# Tuning a minibinder against a Clostridial MarR regulator

The target is a MarR family transcriptional regulator from Clostridia.

Target sequence: MEVQKKECGPGKGEWTGRHIGRELHTLDMMIGRLVNAYQSKVDEKAGINRMQGWIIGYLYRHSDEDVFQKDLEAEFQMARSTASGILQSMEKKQLIIRESIPRDARLKRLVLTPKGMEFQMEIIDNFARIQKALSADIPEKKLEEFYETADMIRENVVKACQEAGEITEPKKVIKKQ

Starting binder sequence: SRLARRIKRLYQLAKLAANMKGKTDEEVEYIADFIIDDLGLDEEDREIFRRIFAEAREERRRR

Predicted starting complex, target first:
Amino acid sequence: MEVQKKECGPGKGEWTGRHIGRELHTLDMMIGRLVNAYQSKVDEKAGINRMQGWIIGYLYRHSDEDVFQKDLEAEFQMARSTASGILQSMEKKQLIIRESIPRDARLKRLVLTPKGMEFQMEIIDNFARIQKALSADIPEKKLEEFYETADMIRENVVKACQEAGEITEPKKVIKKQ
Amino acid sequence: SRLARRIKRLYQLAKLAANMKGKTDEEVEYIADFIIDDLGLDEEDREIFRRIFAEAREERRRR
């Protein structure tokens, strides 16, 4: 009697690959490759590395407040000597300057130059083009439903993390002097 | 002041978006909307941003 060929073991079901976490991870990986392709061209043109690009983005988002080197050390979890070297390189490339603040002339805040902001605008243009490509041929109503669903999933993640003893309160951006 | 810097940021970004070279009117409009959404501007800041953007585009056309 010949042994009947069987399907793969008990781990195979009728529903595979239709899990919220797996779908999001897969999309994140695919989009990440696309973003890297777009950003490589901007980074190469500007002569900047990935970390410098992230610092430019941070300064752009926080341009309405005073940002000091220690804020970058904390945000990107980098040693002081590493941050100093990166910032000196960015100053040499005229992407940033250091400015005294009115309350204490010894304190120097980090500010994007017009050149640094111009590169950030190119980065924004790339992300805007990516957003347009990702939303192509998707009705606006379906996009709104997608965002609403994403918000609901985000809320469920917060609840589940709280139940598992992870972060007990939602994270807030709190600005301190 | 923080309010002054907040307005300065909106002014800088709106003018930069409005004056991006090699872009059609439709492209700069999309970029402006992307910035507004990306920064999560509240209704007041959105209105300020759009006013500055429109004024900057109008100035560009007169040239």
């Amino acid at each position: 009697m010949e042994v009947q060929k069987k399907e793969c073991g008990p781990g195979k079901g009728e529903w595979t690959g239709r899990h919220i976490g797996r779908e999001l991870h897969t999309l994140d990986m695919m989009i990440g490759r696309l973003v890297n392709a777009y950003q490589s061209k901007v980074d190469e043109k500007a002569g900047i590395n990935r970390m410098q690009g992230w610092i430019i983005g941070y300064l752009y988002r926080h341009s309405d407040e005073d940002v000091f080197q220690k804020d970058l050390e904390a945000e990107f979890q980098m040693a002081r000597s590493t941050a100093s070297g990166i910032l000196q390189s960015m100053e040499k490339k005229q992407l940033i300057i250091r400015e005294s603040i009115p309350r204490d002339a010894r304190l120097k805040r980090l500010v994007l130059t017009p050149k640094g902001m111009e590169f950030q605008m190119e980065i924004i243009d790339n992300f805007a083009r990516i957003q347009k490509a990702l939303s192509a041929d998707i009705p606006e109503k379906k996009l709104e439903e997608f965002y609403e669903t994403a918000d609901m999933i985000r809320e469920n993640v917060v609840k589940a993390c709280q139940e598992a003893g992870e972060i007990t309160e939602p994270k807030k951006v709190i600005k301190k002097q | 002041s923080r309010l002054a810097r907040r307005i300065k940021r909106l002014y800088q970004l709106a003018k930069l978006a409005a004056n991006m070279k090699g872009k059609t009117d439709e492209e700069v409009e999309y970029i402006a909307d992307f910035i507004i959404d990306d920064l999560g501007l509240d209704e007041e800041d959105r209105e300020i941003f759009r006013r500055i953007f429109a004024e900057a585009r109008e100035e560009r056309r007169r040239r």

All structures and binding effects described here are computed, and none has been measured.

## R5→A + R9→M + L13→M + D38→K

In the starting binder, R5 lies against target D64 and forms a salt bridge with D66. Binder R9 hydrogen-bonds to the backbone of target R61, while binder L13 rests on target Y60, which binder D38 just brushes.

The variant ranks about the same, so the start remains the working design. A5 loses the salt bridge, but M9 meets target Y60, S63 and M117, and M13 reaches target M121. The added nonpolar packing may offset the lost polar contacts.

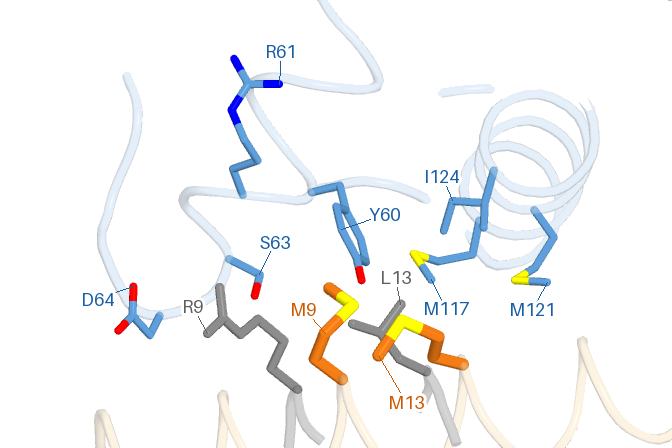
R9→M and L13→M near target Y60, M117 and M121, with old side chains gray, new ones orange and target residues blue. In every panel, a dashed line is a polar contact in that particular model; some don't hold up in repeat predictions, and the text doesn't count them.

## R2→K + R6→K

Both arginines sit early in the binder's first helix and only graze target D64, with R2 also near target E65.

Predicted affinity is essentially unchanged, and neither substitution is kept. K2 has no persistent partner and K6 stays marginal, as one would expect when charge is conserved at the rim of an interface.

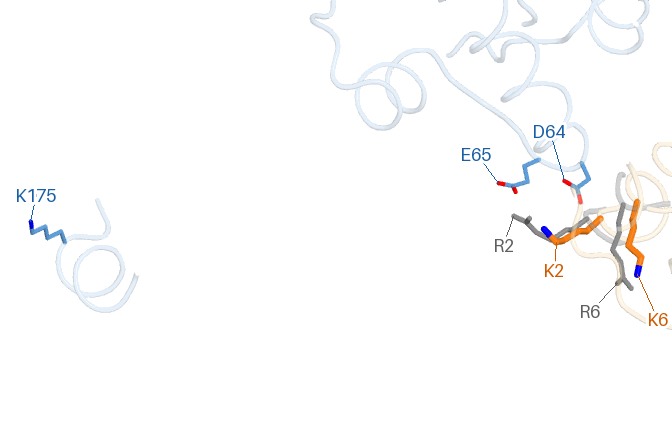
R2→K and R6→K near target D64 and E65.

## R2→E + R5→M + K23→R + I35→R

Binder R2 is peripheral, R5 pairs with target D66, and the binder's loop residue K23 pairs with target D125. On the second helix, I35 sits against target I124.

This variant ranks far worse and is dropped. It has no reliable docked arrangement, so its contacts cannot be read. Putting a charge into the hydrophobic contact at position 35 is a plausible cause, though the other substitutions may contribute.

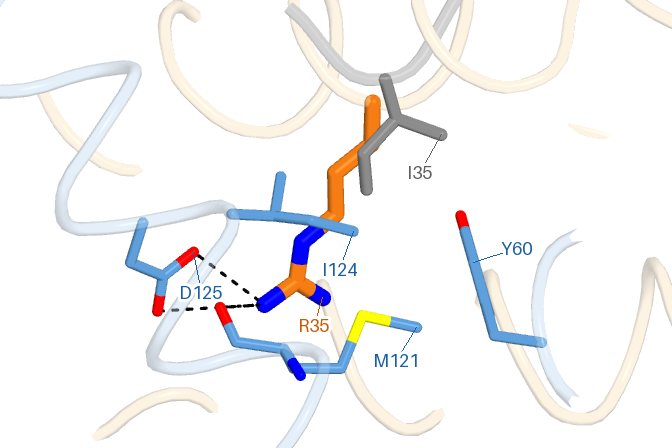
I35→R beside target M121, I124 and D125.

## R5→E + R9→K + A17→I + F34→M

Binder R5 and R9 engage target D66 and the R61 backbone, respectively, and binder A17 scarcely reaches target M121. The binder's F34 ring spreads over target I124, F127, A128 and Q131.

Predicted affinity falls sharply, and the working design stands. With no trustworthy pose, the reasons are conjectural: E5 could repel the target's acidic loop at D64–D66, and methionine may cover the helical patch less well than a ring.

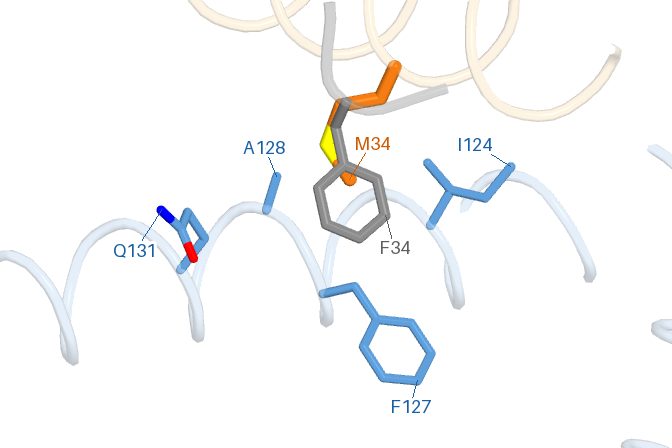
F34→M against target I124, F127, A128 and Q131.

## R9→K + Y30→D

Binder R9 donates a hydrogen bond to the backbone of target R61. Binder Y30 leans on target A128 and K132 and hydrogen-bonds to the latter's backbone.

The variant ranks better and becomes the working design. K9 keeps the backbone bond and adds a salt bridge to target D64. D30 pairs with target K132, as binder E26 now does too. Better charge matching at both ends of the interface probably explains the gain, but the two contributions cannot be separated.

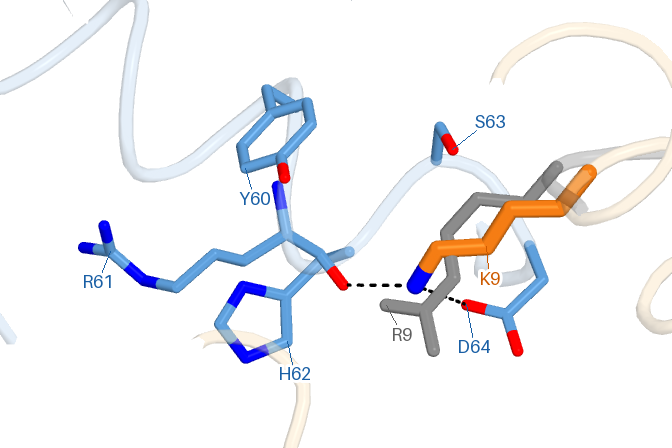
R9→K beside target R61 and D64.

## E26→D + I35→Y

On the binder's second helix, E26 forms a salt bridge with target K132, and I35 contacts target I124.

The pair is predicted to destabilize the complex severely and is discarded. The binder can no longer be placed with confidence. Tyrosine may be too bulky for position 35, and the shorter aspartate may struggle to reach the lysine.

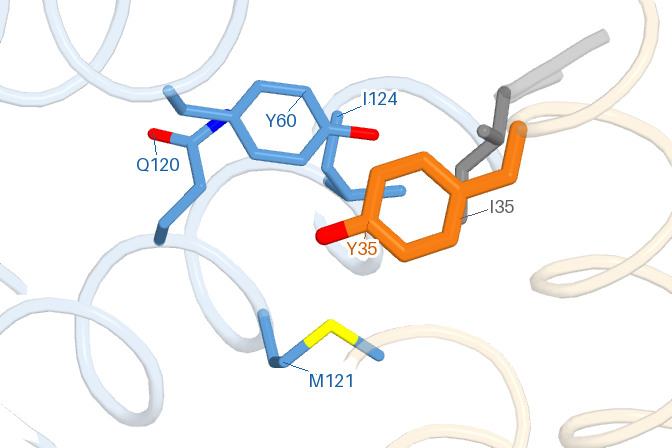
I35→Y among target Y60, M121 and I124.

## I31→V + D38→E

Binder I31 rests against target D125, while binder D38 lies at the fringe of target Y60 and R61.

Predicted affinity decreases, so the working design is retained. V31 and E38 keep much the same partners, but binder L13 loses contact with target M117, and binder L39 with target Y60. A small shift in seating could be responsible; the contacts at the substituted positions do not explain it.

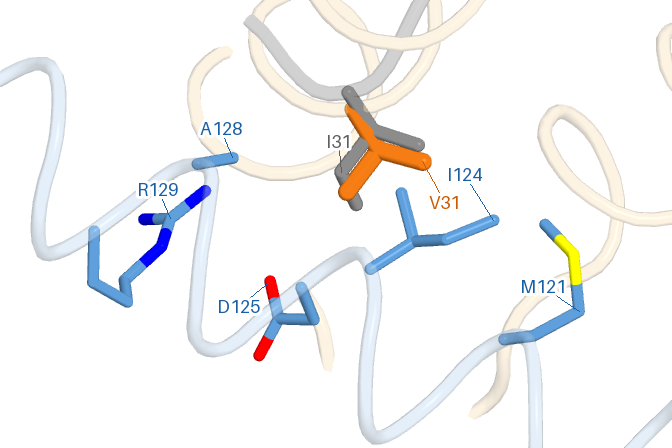
I31→V near target I124, D125 and A128.

## Q12→R + L16→A

In the binder's first helix, Q12 makes no lasting contact with the target. A turn further on, L16 lies across target M117 and M121.

Predicted affinity rises substantially, and both substitutions are carried forward. R12 hydrogen-bonds to the backbone of target L112 and T113 and lies along M117. A16 still touches both methionines, and binder I35 gains target M121. Arginine's reach likely supplies a new anchor, while alanine may let the helices settle closer, though neither is tested alone.

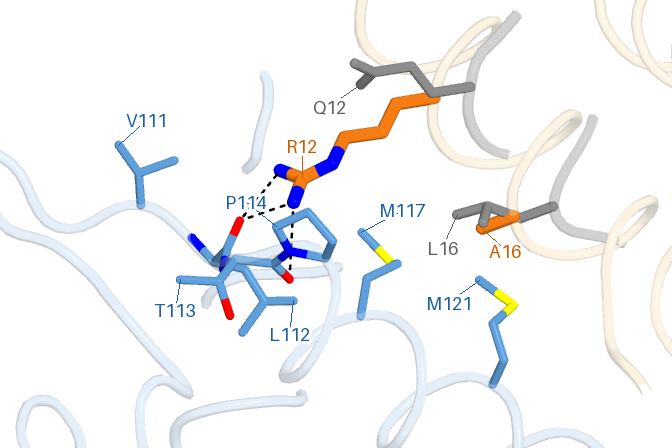
Q12→R and L16→A near target L112, T113, M117 and M121.

## R6→K + L39→F

Binder R6 only skims target D64, whereas binder L39 nestles against target Y60 and R61.

The result is a much poorer predicted binder and is not kept. F39 has the same partners, K6 has no steady one, and binder L13 loses target M117. Since R6→K was tolerated earlier, suspicion falls on the phenylalanine, whose bulk may disturb the neighboring packing.

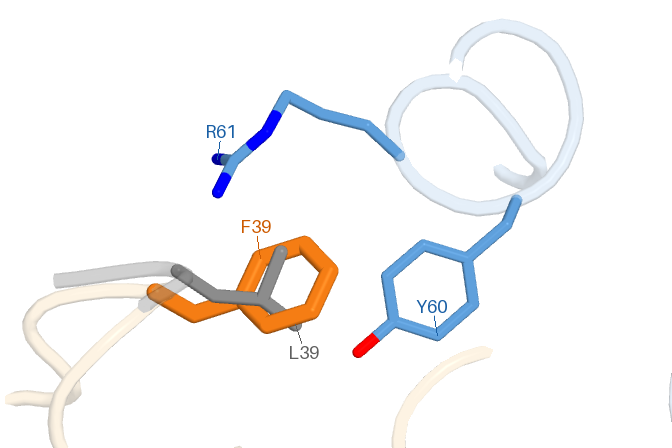
L39→F against target Y60 and R61.

## R5→A + L13→F + F34→M + L39→W

Binder R5 holds the target's acidic loop, and binder L13 and L39 both touch target Y60. Binder F34 covers the target patch from I124 to Q131.

The combination ranks far worse and is set aside. W39 gains a hydrogen bond to target Y60 and F13 adds target S63, but A5 leaves the loop and M34 loses target Q131. Binder K9 and R12 also lose their bonds to the backbones of target R61 and T113, respectively. Larger rings around Y60 may lever these anchors away.

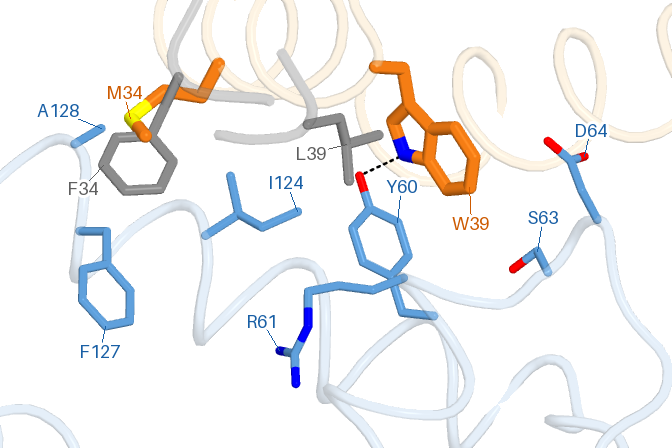
F34→M and L39→W with target Y60, R61, I124 and F127.

## F34→Y + E55→R

Binder F34 contacts target I124, F127, A128 and Q131. E55, on the binder's third helix, has no regular partner on the target.

There is no appreciable change in predicted affinity, and the working design stays as it is. Y34 covers the same residues and R55 remains unengaged, suggesting that the patch accommodates either aromatic ring.

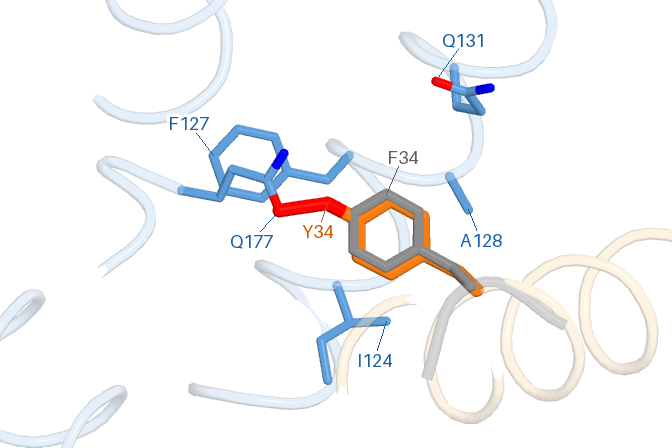
F34→Y over target I124, F127, A128 and Q131.

## R2→H + K9→I

Binder R2 is now free of steady contacts, while K9 both bonds to the backbone of target R61 and pairs with target D64.

Predicted affinity falls steeply, and the variant is dropped. H2 stays uninvolved. I9 touches target S63 and D64 but can make neither polar interaction, and binder R12 and A16 both lose target M117. Losing the lysine is the likelier cause. Methionine was tolerated here earlier, but it reached M117 and came in a different background.

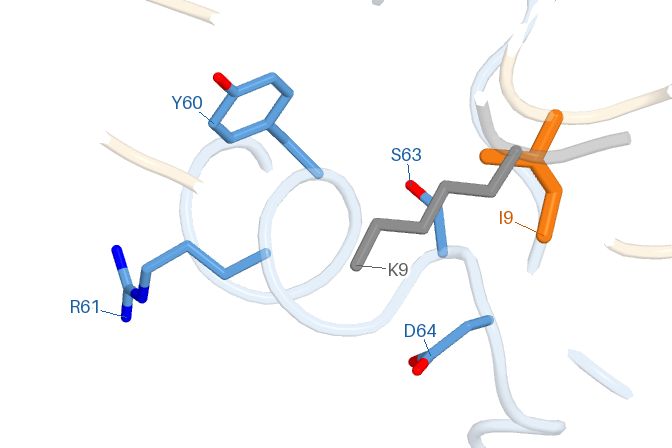
K9→I near target R61, S63 and D64.

## R12→Q + D30→T + F34→D + I35→Y

Binder R12 grips the backbone of target L112 and T113, and binder D30 pairs with target K132. Binder F34 and I35 together cover the target helix from M121 to Q131.

These substitutions are predicted to destabilize the complex greatly, and none is kept. No dependable binding geometry emerges. Aspartate on a largely nonpolar patch is probably costly, but any of the changes could do harm.

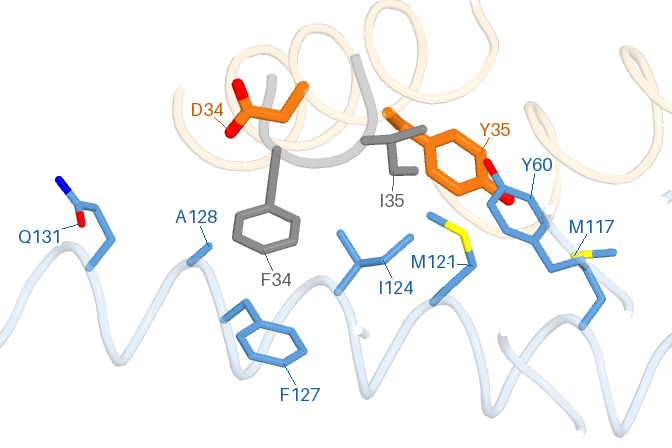
I35→Y and F34→D near target M121, I124 and F127.

## R2→Q + R5→A + K9→L + E26→K

Binder R2 has no stable partner, but R5, K9 and E26 form salt bridges with target D66, D64 and K132, respectively.

The variant ranks far worse, leaving the working design in place. Those bridges vanish, and K26 brings a positive charge close to target K132. Binder R12 also loses target T113, and binder L39 leaves target Y60 and R61. Spoiling the charge match at both ends plausibly loosens the middle too.

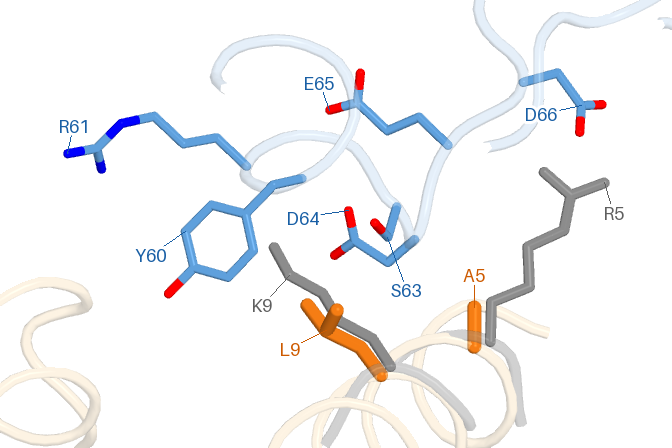
K9→L and R5→A beside target R61, D64 and D66.

## L13→I + E29→R + I31→V + F34→Y

Binder L13 touches target Y60 and M117, binder I31 meets target D125, and binder F34 covers the patch around target F127. Binder E29 makes no sustained contact.

Predicted affinity increases, and this becomes the working design. The contacts do not show why: V31 and Y34 keep their partners, R29 has none, I13 retains only target Y60, and binder L39 loses target R61. I31→V and F34→Y brought no gain in their earlier pairings, so the benefit may lie in the other substitutions or in the combination.

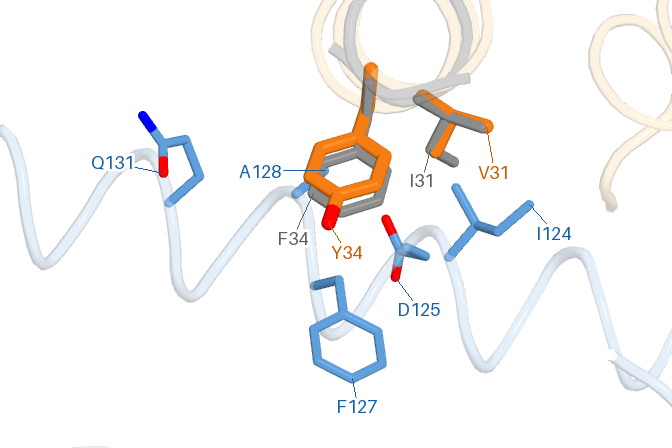
F34→Y and I31→V with target I124, D125, F127 and Q131.

## I13→M + Y34→D + D38→I + L39→P

Binder I13 and L39 contact target Y60, and binder Y34 lies on the target's helical patch. Binder D38 now engages target R61 through both a salt bridge and a hydrogen bond from its own backbone.

This is a far poorer predicted binder and is discarded. Its placement is too uncertain to interpret. Aspartate again removes the ring at position 34, isoleucine cannot pair with an arginine, and proline may distort the second helix.

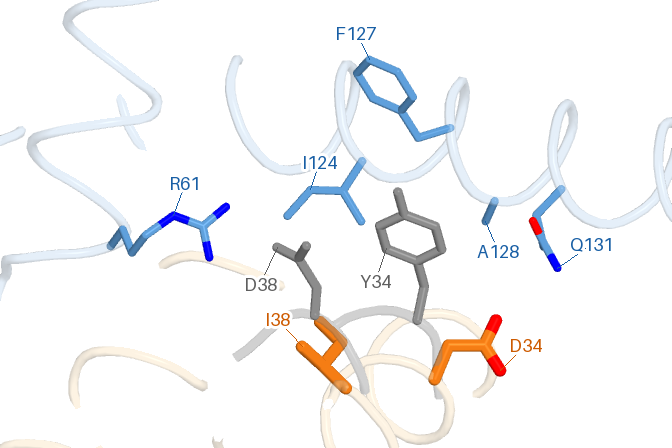
Y34→D and D38→I, laid onto the earlier design's pose, near target R61, I124 and F127.

## E27→K + I35→V

Binder E27 forms a salt bridge with target R129, and binder I35 fits against target M121 and I124.

The variant ranks worse and is not adopted. K27 puts a like charge beside target R129, and the shorter V35 keeps target I124 but loses M121. Repulsion and thinner packing could both contribute.

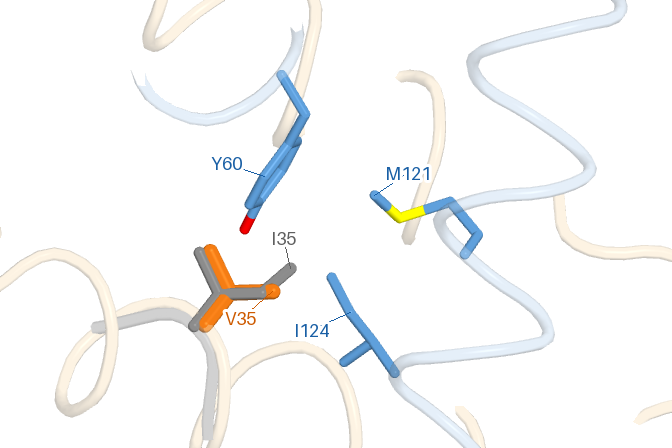
I35→V beside target Y60, M121 and I124.

## The final design and what the target wants

The best design carries R9→K + Q12→R + L13→I + L16→A + E29→R + Y30→D + I31→V + F34→Y. It ranks far better than the start, and its interface is predicted with confidence.

Final binder sequence: SRLARRIKKLYRIAKAAANMKGKTDEEVRDVADYIIDDLGLDEEDREIFRRIFAEAREERRRR

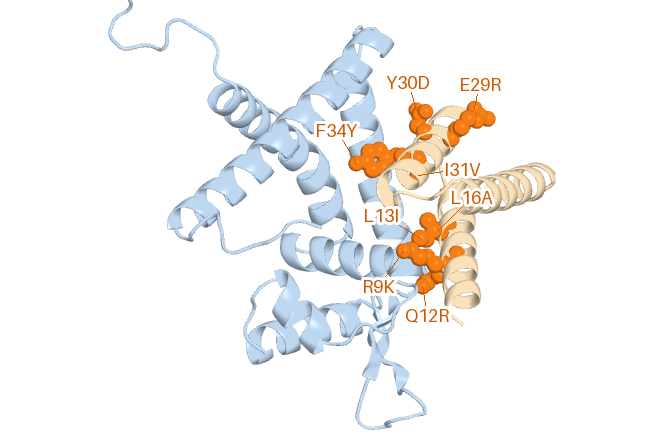
The final complex, with the target pale blue, the binder pale orange and side chains that differ from the start as orange spheres.

The predictions favor a closely fitted nonpolar center. That means medium aliphatic side chains at binder positions 13 and 39 against target Y60, and isoleucine at 35 against target M121 and I124. Position 34 suits phenylalanine or tyrosine, spread over target I124, F127, A128 and Q131. Arginine at 12, reaching the backbone of target L112 and T113, is favored together with alanine at 16 over the target's methionines.

Around this center, the predictions favor complementary charges. Binder R5 and K9 face target D66 and D64, and binder K23 faces target E122 and D125. Binder E26 and D30 meet target K132, binder E27 meets target R129, and binder D38 meets target R61.

The predictions disfavor variants that remove the lysine at 9, reverse the charge at 26 or 27, lose the ring at 34, replace the isoleucine at 35, or put an aromatic residue or proline at 39. Because every substitution came with others, these preferences are inferences, firmest where the pattern recurs.